The target is a plant protein from the Asteraceae, annotated as a nucleotide-binding, alpha-beta plait fold. The binding site runs along its beta strands and onto a neighbouring helix and loops, mixing aromatic side chains, charges and exposed backbone.

Target sequence: MSWLLQVLLQGIPPNATIEDIERFLAGCDYDSSNIRLFFRQGASGSIRMALVNFLTPTAAMSAMITKNRGFCYNNQISMHVLQ

The binder is an antibody Fv, numbered sequentially along each chain, and it starts as: VH: EVQLVESGGSVVQPGRALRLSCAASGITFSDYNMYWVRQAPGKGLEWLGVILYDGRRKYYADSVKGRFTISRDNSKNTLYLQMNSLRIEDTAVYYCAKDLDPSEDIRGRMDVWGQGTTVTVSS VL: QSVLTQPRSVSGSPGQSVTISCTGTSSDVLDDFPISWYQQHPGKAPKFMIYDDSKRPSGVPDRFSGSKSGNTASLIISGLQAEDEADYYCSSNTLSQLVVFGGGTQLTVL

Computed backbone of the complex, before any changes:
């Protein structure tokens, strides 16, 4: 599996679309055909997440540097590389 | 009442291709993500893939990736499964199923299933 | 082997209760994905019985209930009836597999 190329986005607004996530990631080198949205049960209720595959480890790191803690609508998105 | 009806199952030789159809009625088809699931004789259920409501994104189980393609025609309320390079182990009953609620999330809550269509791959 | 493990078979007598377990492996999952349960009679399509761990779709009798604790989900069938004799499958998600089914449990009503 390509775990080194995957980034988890947390805090996705419940009404955000895949297009909104593409907009949040504008300028990044990711695989737009493989964005996956899902919910997970967190300590304070359901958390909406997106799993995004990046084309290279450098692309993933660049996205982390430029997009982490950015906003999708009113929600601050935290990003984590899966390892 | 929501109904899903699969068709196109037949007996085919290994290496051949086959296309299955799933006709939907009683829902606004274009609102729902759709699934394909199969069941080999005497075996359990195996998820094959999902296509999102607008047809733009498709995801496949590793066992069929590269050989099977899911598509949909929302104007005809029809879901499709194109199966290429069929193998003996693809012998199964094939089901289509509807996601419970409209969503862009892949939730796997399959509330309505078709009756299934049988594919037999045999030399 | 499936990442969701179910017993191969369980049995019970009419009027009794049985529990069918579904246990997830933890190797590549994010915590606490929701569980669904399906009932399948021979020659028939699966029927949606429980979703989101414990919710019942309309038309499913309340003698069917679901729960989840840690990595183990349970389908509880009380007041067993002859028509409950069927195969039962749990289903969930993982990061590596988008949708996964357990191996199935054959319920016999004796």
């Amino acid at each position: 599996m390509s775990w080194l190329l995957q980034v988890l986005l947390q805090g996705i607004p419940p009404n955000a679309t895949i297009e909104d996530i593409e907009r949040f990631l504008a300028g990044c080198d990711y695989d737009s055909s493989n964005i996956r949205l899902f919910f997970r049960q967190g300590a304070s209720g359901s958390i909406r997440m997106a799993l995004v595959n990046f084309l290279t480890p450098t692309a993933a790191m660049s996205a982390m540097i430029t997009k982490n803690r950015g906003f999708c609508y009113n929600n601050q998105i935290s990003m984590h590389v899966l390892q | 009442e929501v109904q899903l009806v699969e068709s196109g199952g037949s007996v085919v030789q290994p290496g051949r291709a086959l296309r299955l159809s799933c006709a939907a009625s009683g829902i606004t088809f274009s609102d729902y993500n759709m699934y394909w699931v199969r069941q080999a004789p005497g075996k359990g259920l195996e998820w094959l893939g999902v296509i999102l409501y607008d047809g733009r994104r498709k995801y496949y189980a590793d066992s069929v990736k590269g050989r099977f393609t899911i598509s949909r025609d929302n104007s005809k309320n029809t879901l499709y499964l194109q199966m290429n390079s069929l193998r003996i182990e693809d012998t199964a009953v094939y089901y289509c199923a509807k996601d419970l609620d409209p969503s862009e999330d892949i939730r796997g809550r399959m509330d309505v299933w078709g009756q299934g269509t049988t594919v037999t791959v045999s030399s | 082997q499936s990442v969701l493990t179910q017993p191969r078979s369980v049995s019970g007598s009419p009027g009794q209760s049985v529990t069918i377990s579904c246990t997830g492996t933890s190797s590549d999952v994010l915590d606490d994905f929701p569980i669904s349960w399906y009932q399948q009679h021979p020659g028939k399509a699966p029927k949606f019985m429980i979703y989101d761990d414990s919710k019942r779709p309309s038309g499913v009798p309340d003698r069917f209930s679901g729960s989840k604790s840690g990595n183990t989900a349970s389908l509880i069938i009380s007041g067993l009836q002859a028509e409950d004799e069927a195969d039962y499958y749990c289903s969930s998600n993982t990061l590596s597999q988008l949708v996964v089914f357990g191996g199935g449990t054959q319920l016999t009503v004796l």

Every structure here is a model, and every binding verdict is a prediction drawn from one, with nothing measured. Each variant is built on the running best and compared with it.

Q: What happens with heavy-chain p.Tyr59Asn and p.Asp105Tyr plus light-chain p.Leu98Tyr?

A: The variant ranks far worse. In the starting design, heavy-chain Asp105 in CDR-H3 forms a salt bridge with target Arg48 and a hydrogen bond to the backbone of target Phe38. Tyrosine lacks that charge, but the new pose is uncertain and any of the three replacements could be responsible.

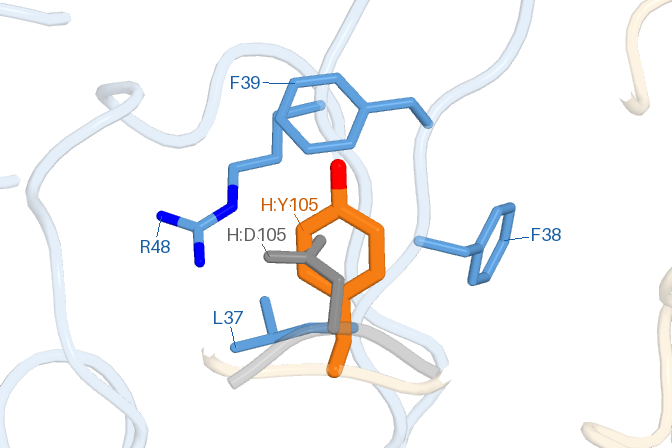
Heavy-chain p.Asp105Tyr, overlaid on the earlier pose near target Phe38 and Arg48, with the old side chain gray, the new orange and the target blue. Dashes in these pictures mark polar contacts in a single prediction; the text counts only contacts that most of the models share.

Q: How about heavy-chain p.Tyr59Ile with light-chain p.Asp31Asn?

A: It is predicted to bind worse, with no dependable pose. Heavy-chain Tyr59 in CDR-H2 lies against target Asn34 and Arg36 and hydrogen-bonds to the Ile35 backbone, whereas light-chain Asp31 only grazes target Gln41. Losing the tyrosine's ring and hydroxyl seems the likelier cost.

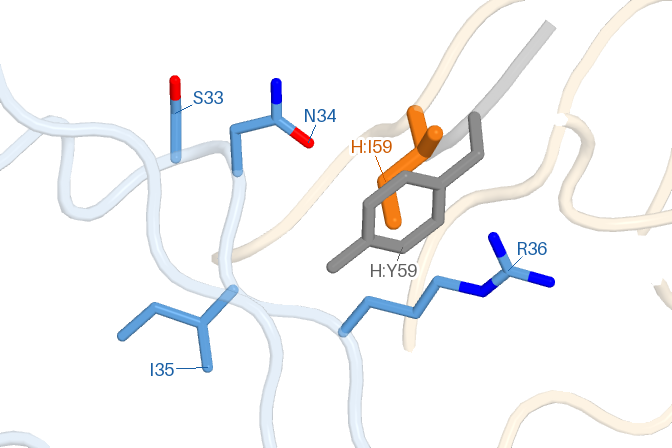
Heavy-chain p.Tyr59Ile beside target Asn34, Ile35 and Arg36.

Q: What do heavy-chain p.Asp105Asn and light-chain p.Asp32Asn and p.Leu98Ala do?

A: Together they rank far worse. Two negative charges disappear beside an arginine-rich strand, along with the leucine that rests on target Arg36. Charge may matter here, though the model cannot place this variant reliably.

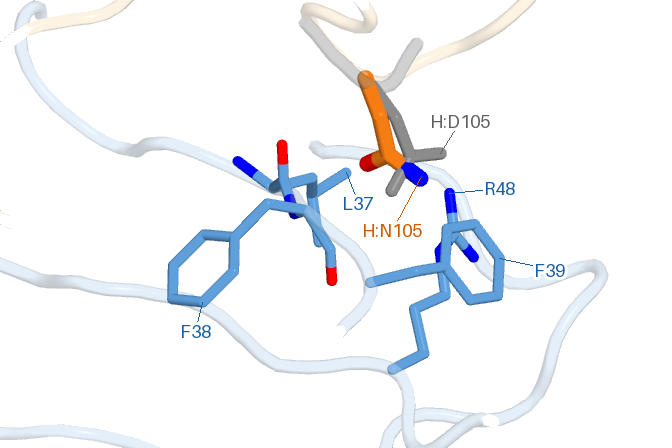
Heavy-chain p.Asp105Asn, overlaid on the earlier pose near target Phe38 and Arg48.

Q: What about light-chain p.Phe33Thr alone?

A: Predicted binding is worse, and the pose is uncertain. This CDR-L1 phenylalanine sits against target Phe38, and a small, polar threonine probably cannot stand in for its ring.

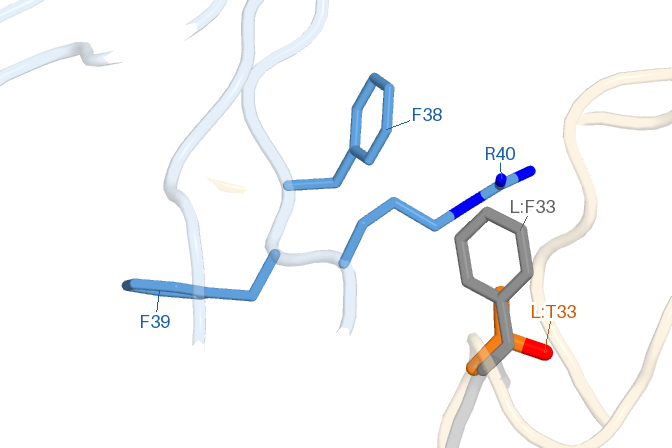
Light-chain p.Phe33Thr near target Phe38, Phe39 and Arg40.

Q: And light-chain p.Phe33Met with p.Leu98Phe?

A: This pair ranks far worse, without a trustworthy pose. Methionine is hydrophobic but offers target Phe38 no flat face, while the new phenylalanine adds bulk beside target Arg36. Either could hurt.

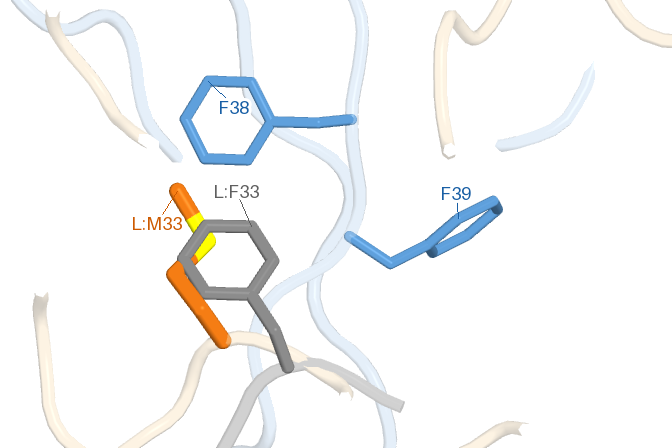
Light-chain p.Phe33Met near target Phe38 and Phe39.

Q: How does light-chain p.Leu95His fare?

A: It is predicted to bind far worse. The CDR-L3 leucine nestles against target Trp3 and Phe38, and its backbone hydrogen-bonds to target Arg36. Histidine yields no settled pose, plausibly because its polar ring suits this greasy patch poorly.

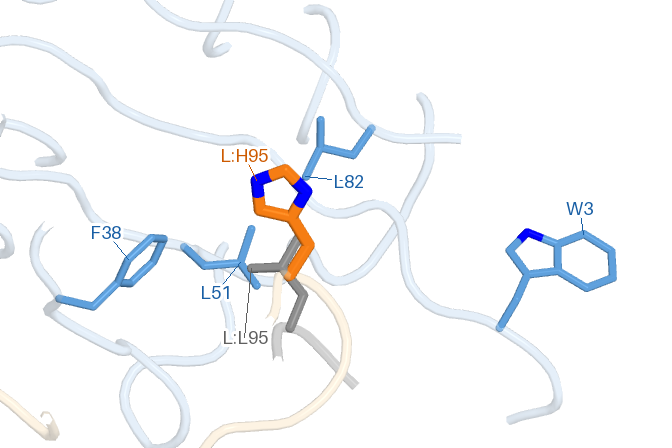
Light-chain p.Leu95His among target Trp3, Phe38, Leu51 and Leu82.

Q: What comes of heavy-chain p.Ile106Tyr with light-chain p.Asp32Leu?

A: The variant ranks worse, and its placement is unclear. Heavy-chain Ile106 pairs backbone to backbone with target Leu37, which a bulkier side chain might disturb. Light-chain Asp32 touches target Gln41, a polar neighbour for a leucine.

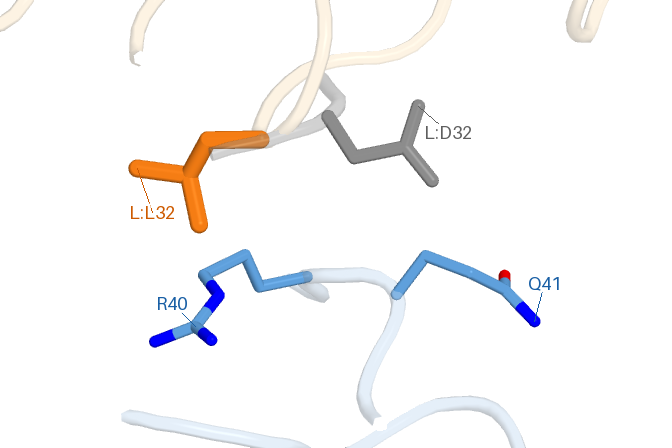
Light-chain p.Asp32Leu, overlaid on the earlier pose near target Arg40 and Gln41.

Q: What about heavy-chain p.Arg57Tyr with light-chain p.Pro34Tyr and p.Ser96Arg?

A: This one is predicted to bind better and becomes the running best. Heavy-chain Tyr57 trades a salt bridge with target Glu22 for a hydrogen bond and spreads across target Ser32 to Ile35.

The light-chain positions previously made no steady contact. Now Tyr34 leans on target Gln41 and hydrogen-bonds to target Ser46, while Arg96 reaches target Leu82 and the Gln83 backbone. Light-chain Asp53 and Lys68 also gain hydrogen bonds to target Gln41. The wider footprint may explain the gain.

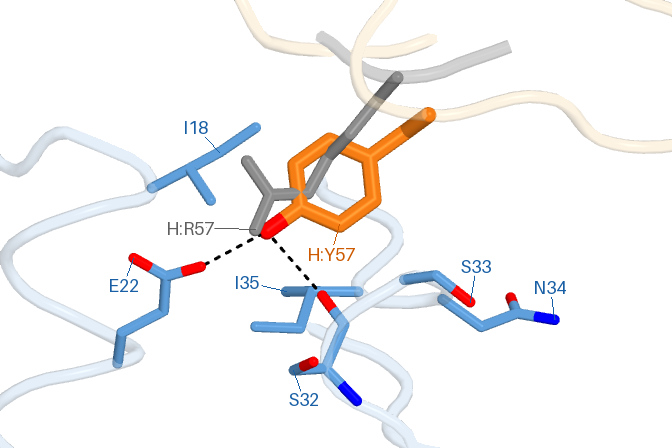
Heavy-chain p.Arg57Tyr beside target Ile18, Glu22 and Ser32 to Ile35.

Q: How does light-chain p.Asn93Leu compare?

A: It ranks better and is carried forward. The CDR-L3 asparagine only brushes target Phe38, whereas leucine settles against it, a likely better match for a nonpolar ring. Elsewhere, heavy-chain Arg56 gains a salt bridge to target Glu22, and CDR-H2 loses some packing on target Asn34 and Ile35.

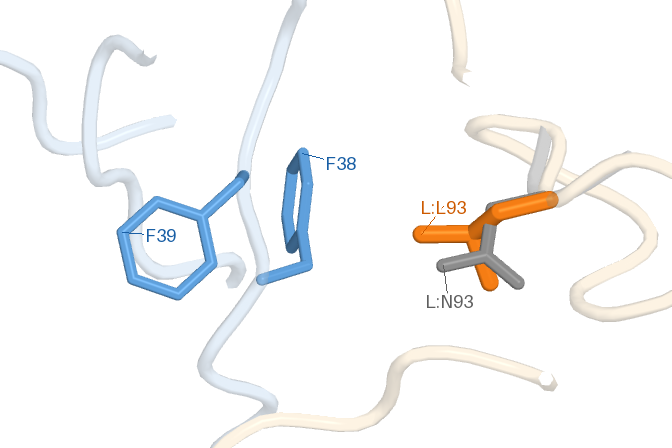
Light-chain p.Asn93Leu near target Phe38 and Phe39.

Q: What does the reversal, heavy-chain p.Tyr57Arg, do?

A: It ranks about the same, so tyrosine stays. Arginine regains its salt bridge to target Glu22 as heavy-chain Arg56 loses its own. Both residues touch target Ile18 and the Ser32 backbone, which suggests the earlier three-replacement gain owed more to the light chain.

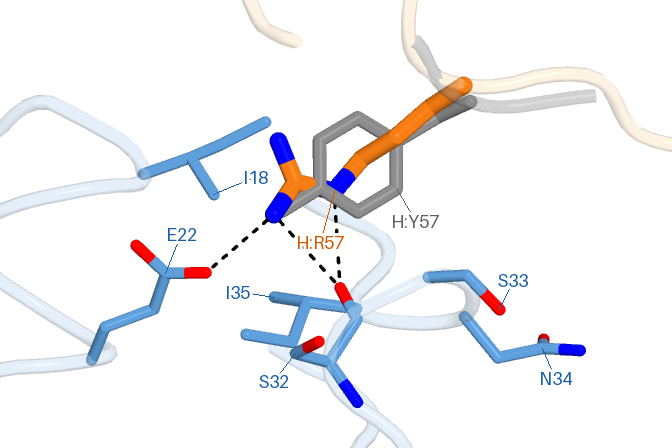
Heavy-chain p.Tyr57Arg beside target Ile18, Glu22 and Ser32.

Q: What follows from light-chain p.Tyr34Asn with p.Asp53Trp?

A: Predicted binding is far worse. Asparagine gives up the tyrosine's contacts with target Gln41 and Ser46, and the CDR-L2 tryptophan loses the aspartate's hydrogen bond to Gln41. Light-chain Asp32 and Phe33 shed contacts too, as though the loop has lost its support.

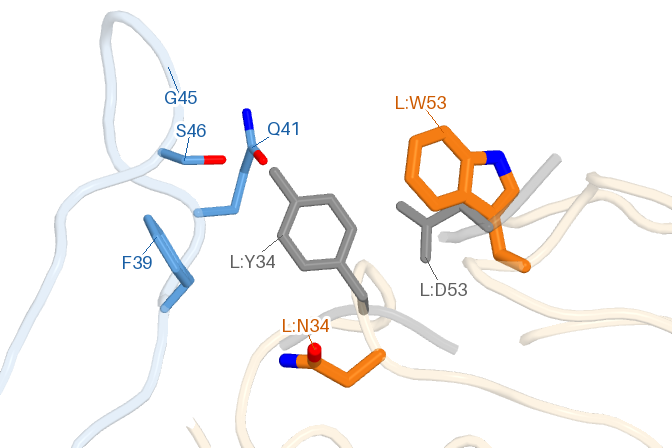
Light-chain p.Tyr34Asn and p.Asp53Trp near target Phe39, Gln41 and Ser46.

Q: How about heavy-chain p.Tyr59Gln with light-chain p.Leu30Gln and p.Arg96Asn?

A: The trio ranks far worse and finds no convincing pose. The two light-chain residues make little or no contact in the running best, so suspicion falls on removing heavy-chain Tyr59 from target Asn34 to Arg36.

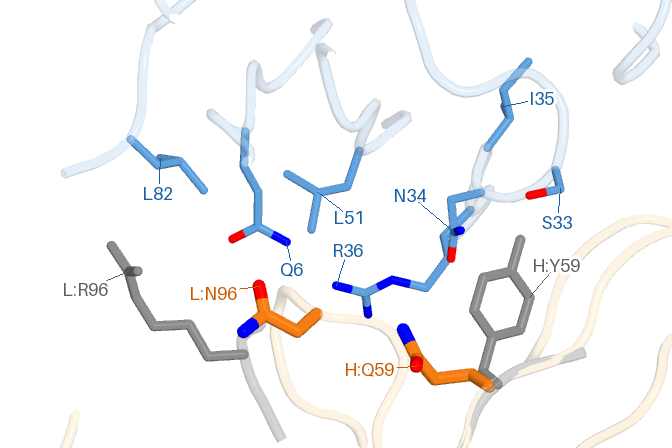
Heavy-chain p.Tyr59Gln and light-chain p.Arg96Asn, overlaid on the earlier pose near target Gln6, Asn34, Arg36 and Leu82.

Q: And heavy-chain p.Asp105Leu with light-chain p.Phe33Leu?

A: The variant is predicted to bind far worse. Its pose is unresolved, but leucine can neither pair with target Arg48 like the aspartate nor present a ring to target Phe38 and Arg40 like the phenylalanine.

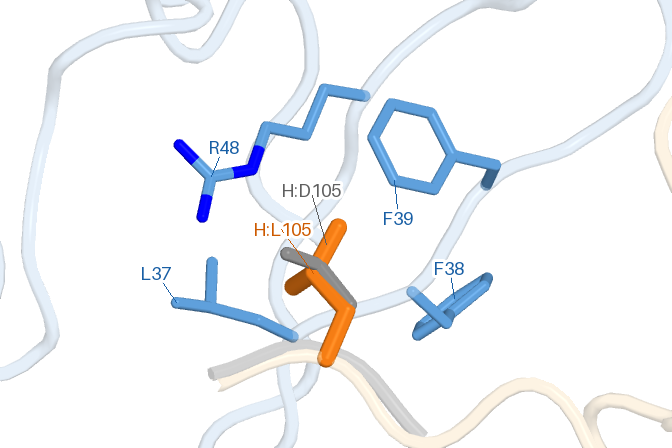
Heavy-chain p.Asp105Leu, overlaid on the earlier pose near target Phe38 and Arg48.

Q: What do light-chain p.Leu95Ile and p.Gln97Ala do?

A: They rank better, and both join the running best. CDR-L3 appears to reseat. Isoleucine meets target Leu8 instead of Phe38 and Leu82, and alanine tucks against target Arg36 and Phe38, where glutamine made no steady contact.

Light-chain Arg96 takes over the backbone hydrogen bond to target Arg36 and adds a bond to target Gln6. There are apparent costs, as light-chain Leu98 leaves target Arg36 and heavy-chain Lys65 brings a like charge near it.

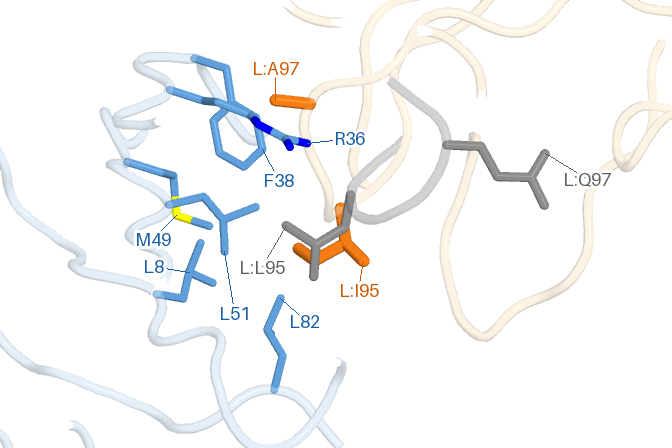
Light-chain p.Leu95Ile and p.Gln97Ala near target Leu8, Arg36 and Phe38.

Q: What happens with heavy-chain p.Glu104Tyr and p.Ile106Leu plus light-chain p.Phe33Tyr?

A: The combination ranks far worse. Heavy-chain Tyr104 loses the glutamate's contact with target Thr17 and its hydrogen bond to the Ile18 backbone, while heavy-chain Leu106 keeps the isoleucine's contacts. Light-chain Tyr33 holds target Arg40 but leaves Phe38 and Phe39.

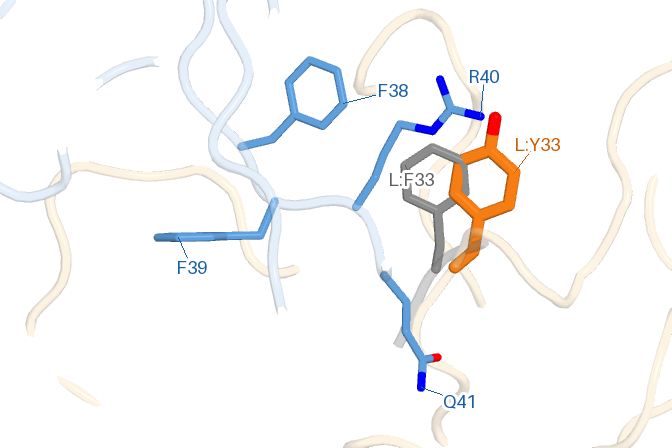
Light-chain p.Phe33Tyr near target Phe38, Phe39 and Arg40.

Q: What does light-chain p.Phe33Tyr do by itself?

A: Predicted binding is essentially unchanged, and phenylalanine stays. The ring keeps target Phe38 and Arg40, losing only Phe39. The previous drop therefore probably involves the heavy-chain replacements, with the lost Glu104 hydrogen bond the leading suspect.

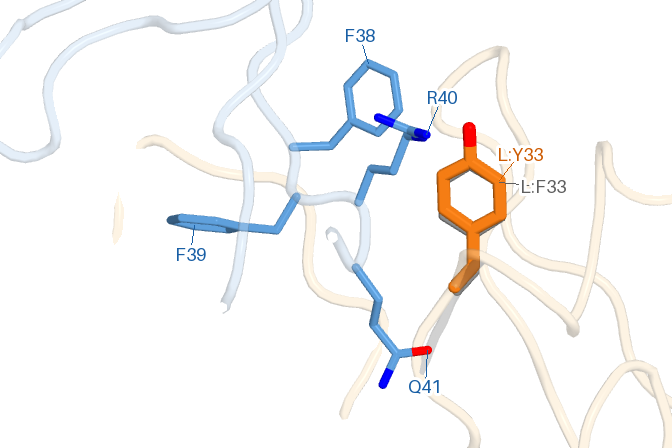
Light-chain p.Phe33Tyr alone, near target Phe38, Phe39 and Arg40.

Q: How do light-chain p.Asp32Arg and p.Tyr34Arg fare?

A: They rank far worse, leaving the pose in doubt. Light-chain Asp32 forms a salt bridge with target Arg40 in the running best, so arginine could turn attraction into repulsion. The tyrosine that reaches target Gln41 and Ser46 is also gone.

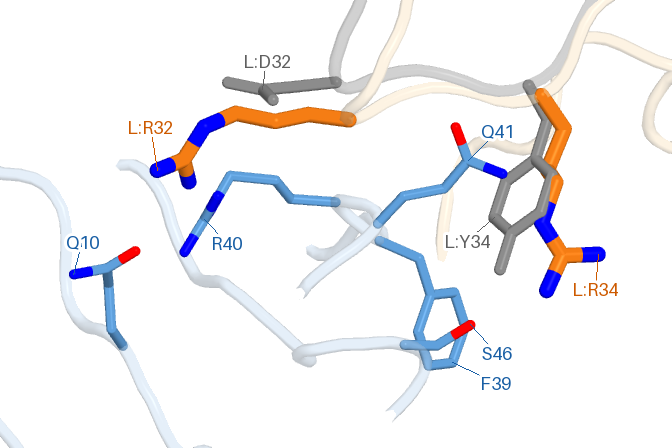
Light-chain p.Asp32Arg and p.Tyr34Arg, overlaid on the earlier pose near target Arg40, Gln41 and Ser46.

Q: What about heavy-chain p.Ile106Tyr with light-chain p.Ala97Ser?

A: This variant is predicted to bind far worse, with no reliable pose. Both original residues press on target Arg36. Tyrosine may crowd that spot, and serine puts a hydroxyl beside target Phe38.

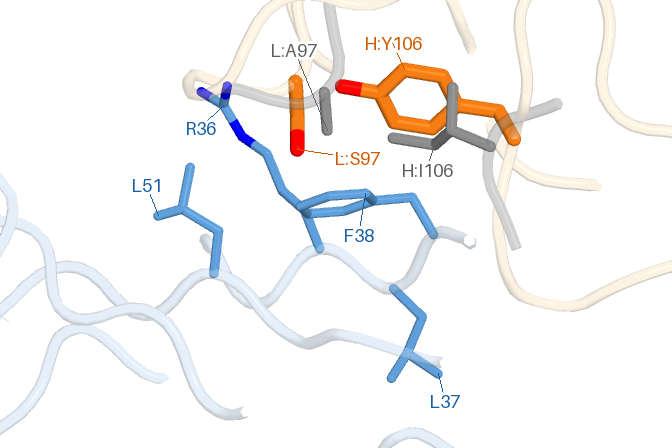
Light-chain p.Ala97Ser and heavy-chain p.Ile106Tyr near target Arg36, Leu37 and Phe38.

The best design overall carries heavy-chain p.Arg57Tyr and light-chain p.Pro34Tyr, p.Asn93Leu, p.Leu95Ile, p.Ser96Arg and p.Gln97Ala. It ranks far better than the start, and its modelled interface is confident.

Final sequence: VH: EVQLVESGGSVVQPGRALRLSCAASGITFSDYNMYWVRQAPGKGLEWLGVILYDGRYKYYADSVKGRFTISRDNSKNTLYLQMNSLRIEDTAVYYCAKDLDPSEDIRGRMDVWGQGTTVTVSS VL: QSVLTQPRSVSGSPGQSVTISCTGTSSDVLDDFYISWYQQHPGKAPKFMIYDDSKRPSGVPDRFSGSKSGNTASLIISGLQAEDEADYYCSSLTIRALVVFGGGTQLTVL

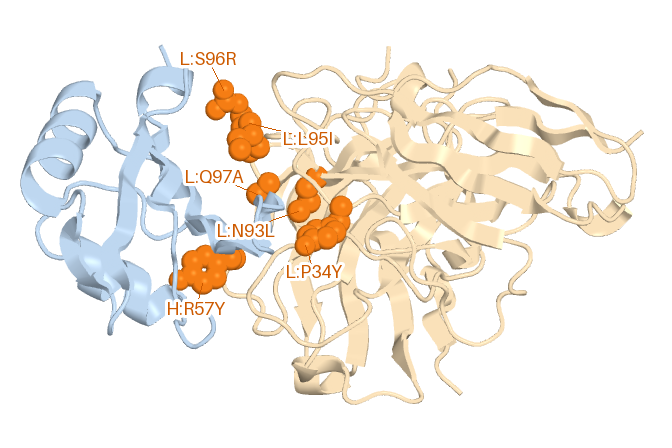
The final complex, with the target pale blue, the binder pale orange and the changed side chains as orange spheres.

The predictions favor a binder that follows the target strand from Ile35 to Gln41. Around target Phe38, they prefer an aromatic ring at light-chain 33 and nonpolar side chains such as light-chain Leu93 and Ala97, with Ile95 reaching target Leu8. Acids at heavy-chain 105 and light-chain 32 answer target Arg48 and Arg40, while heavy-chain Ile106 pairs with the strand's backbone.

At the edges, the models favor hydrogen-bonding side chains: Tyr59 and Glu104 on the heavy chain, and Tyr34, Asp53 and Arg96 on the light chain. Heavy-chain 57 accepts tyrosine or arginine.

The clearest things to avoid are threonine at light-chain 33 and histidine at light-chain 95, each tested alone. Removing the interface acids, replacing heavy-chain Tyr59 or putting tyrosine at heavy-chain 106 also looks unfavorable, though that evidence comes only from combined replacements.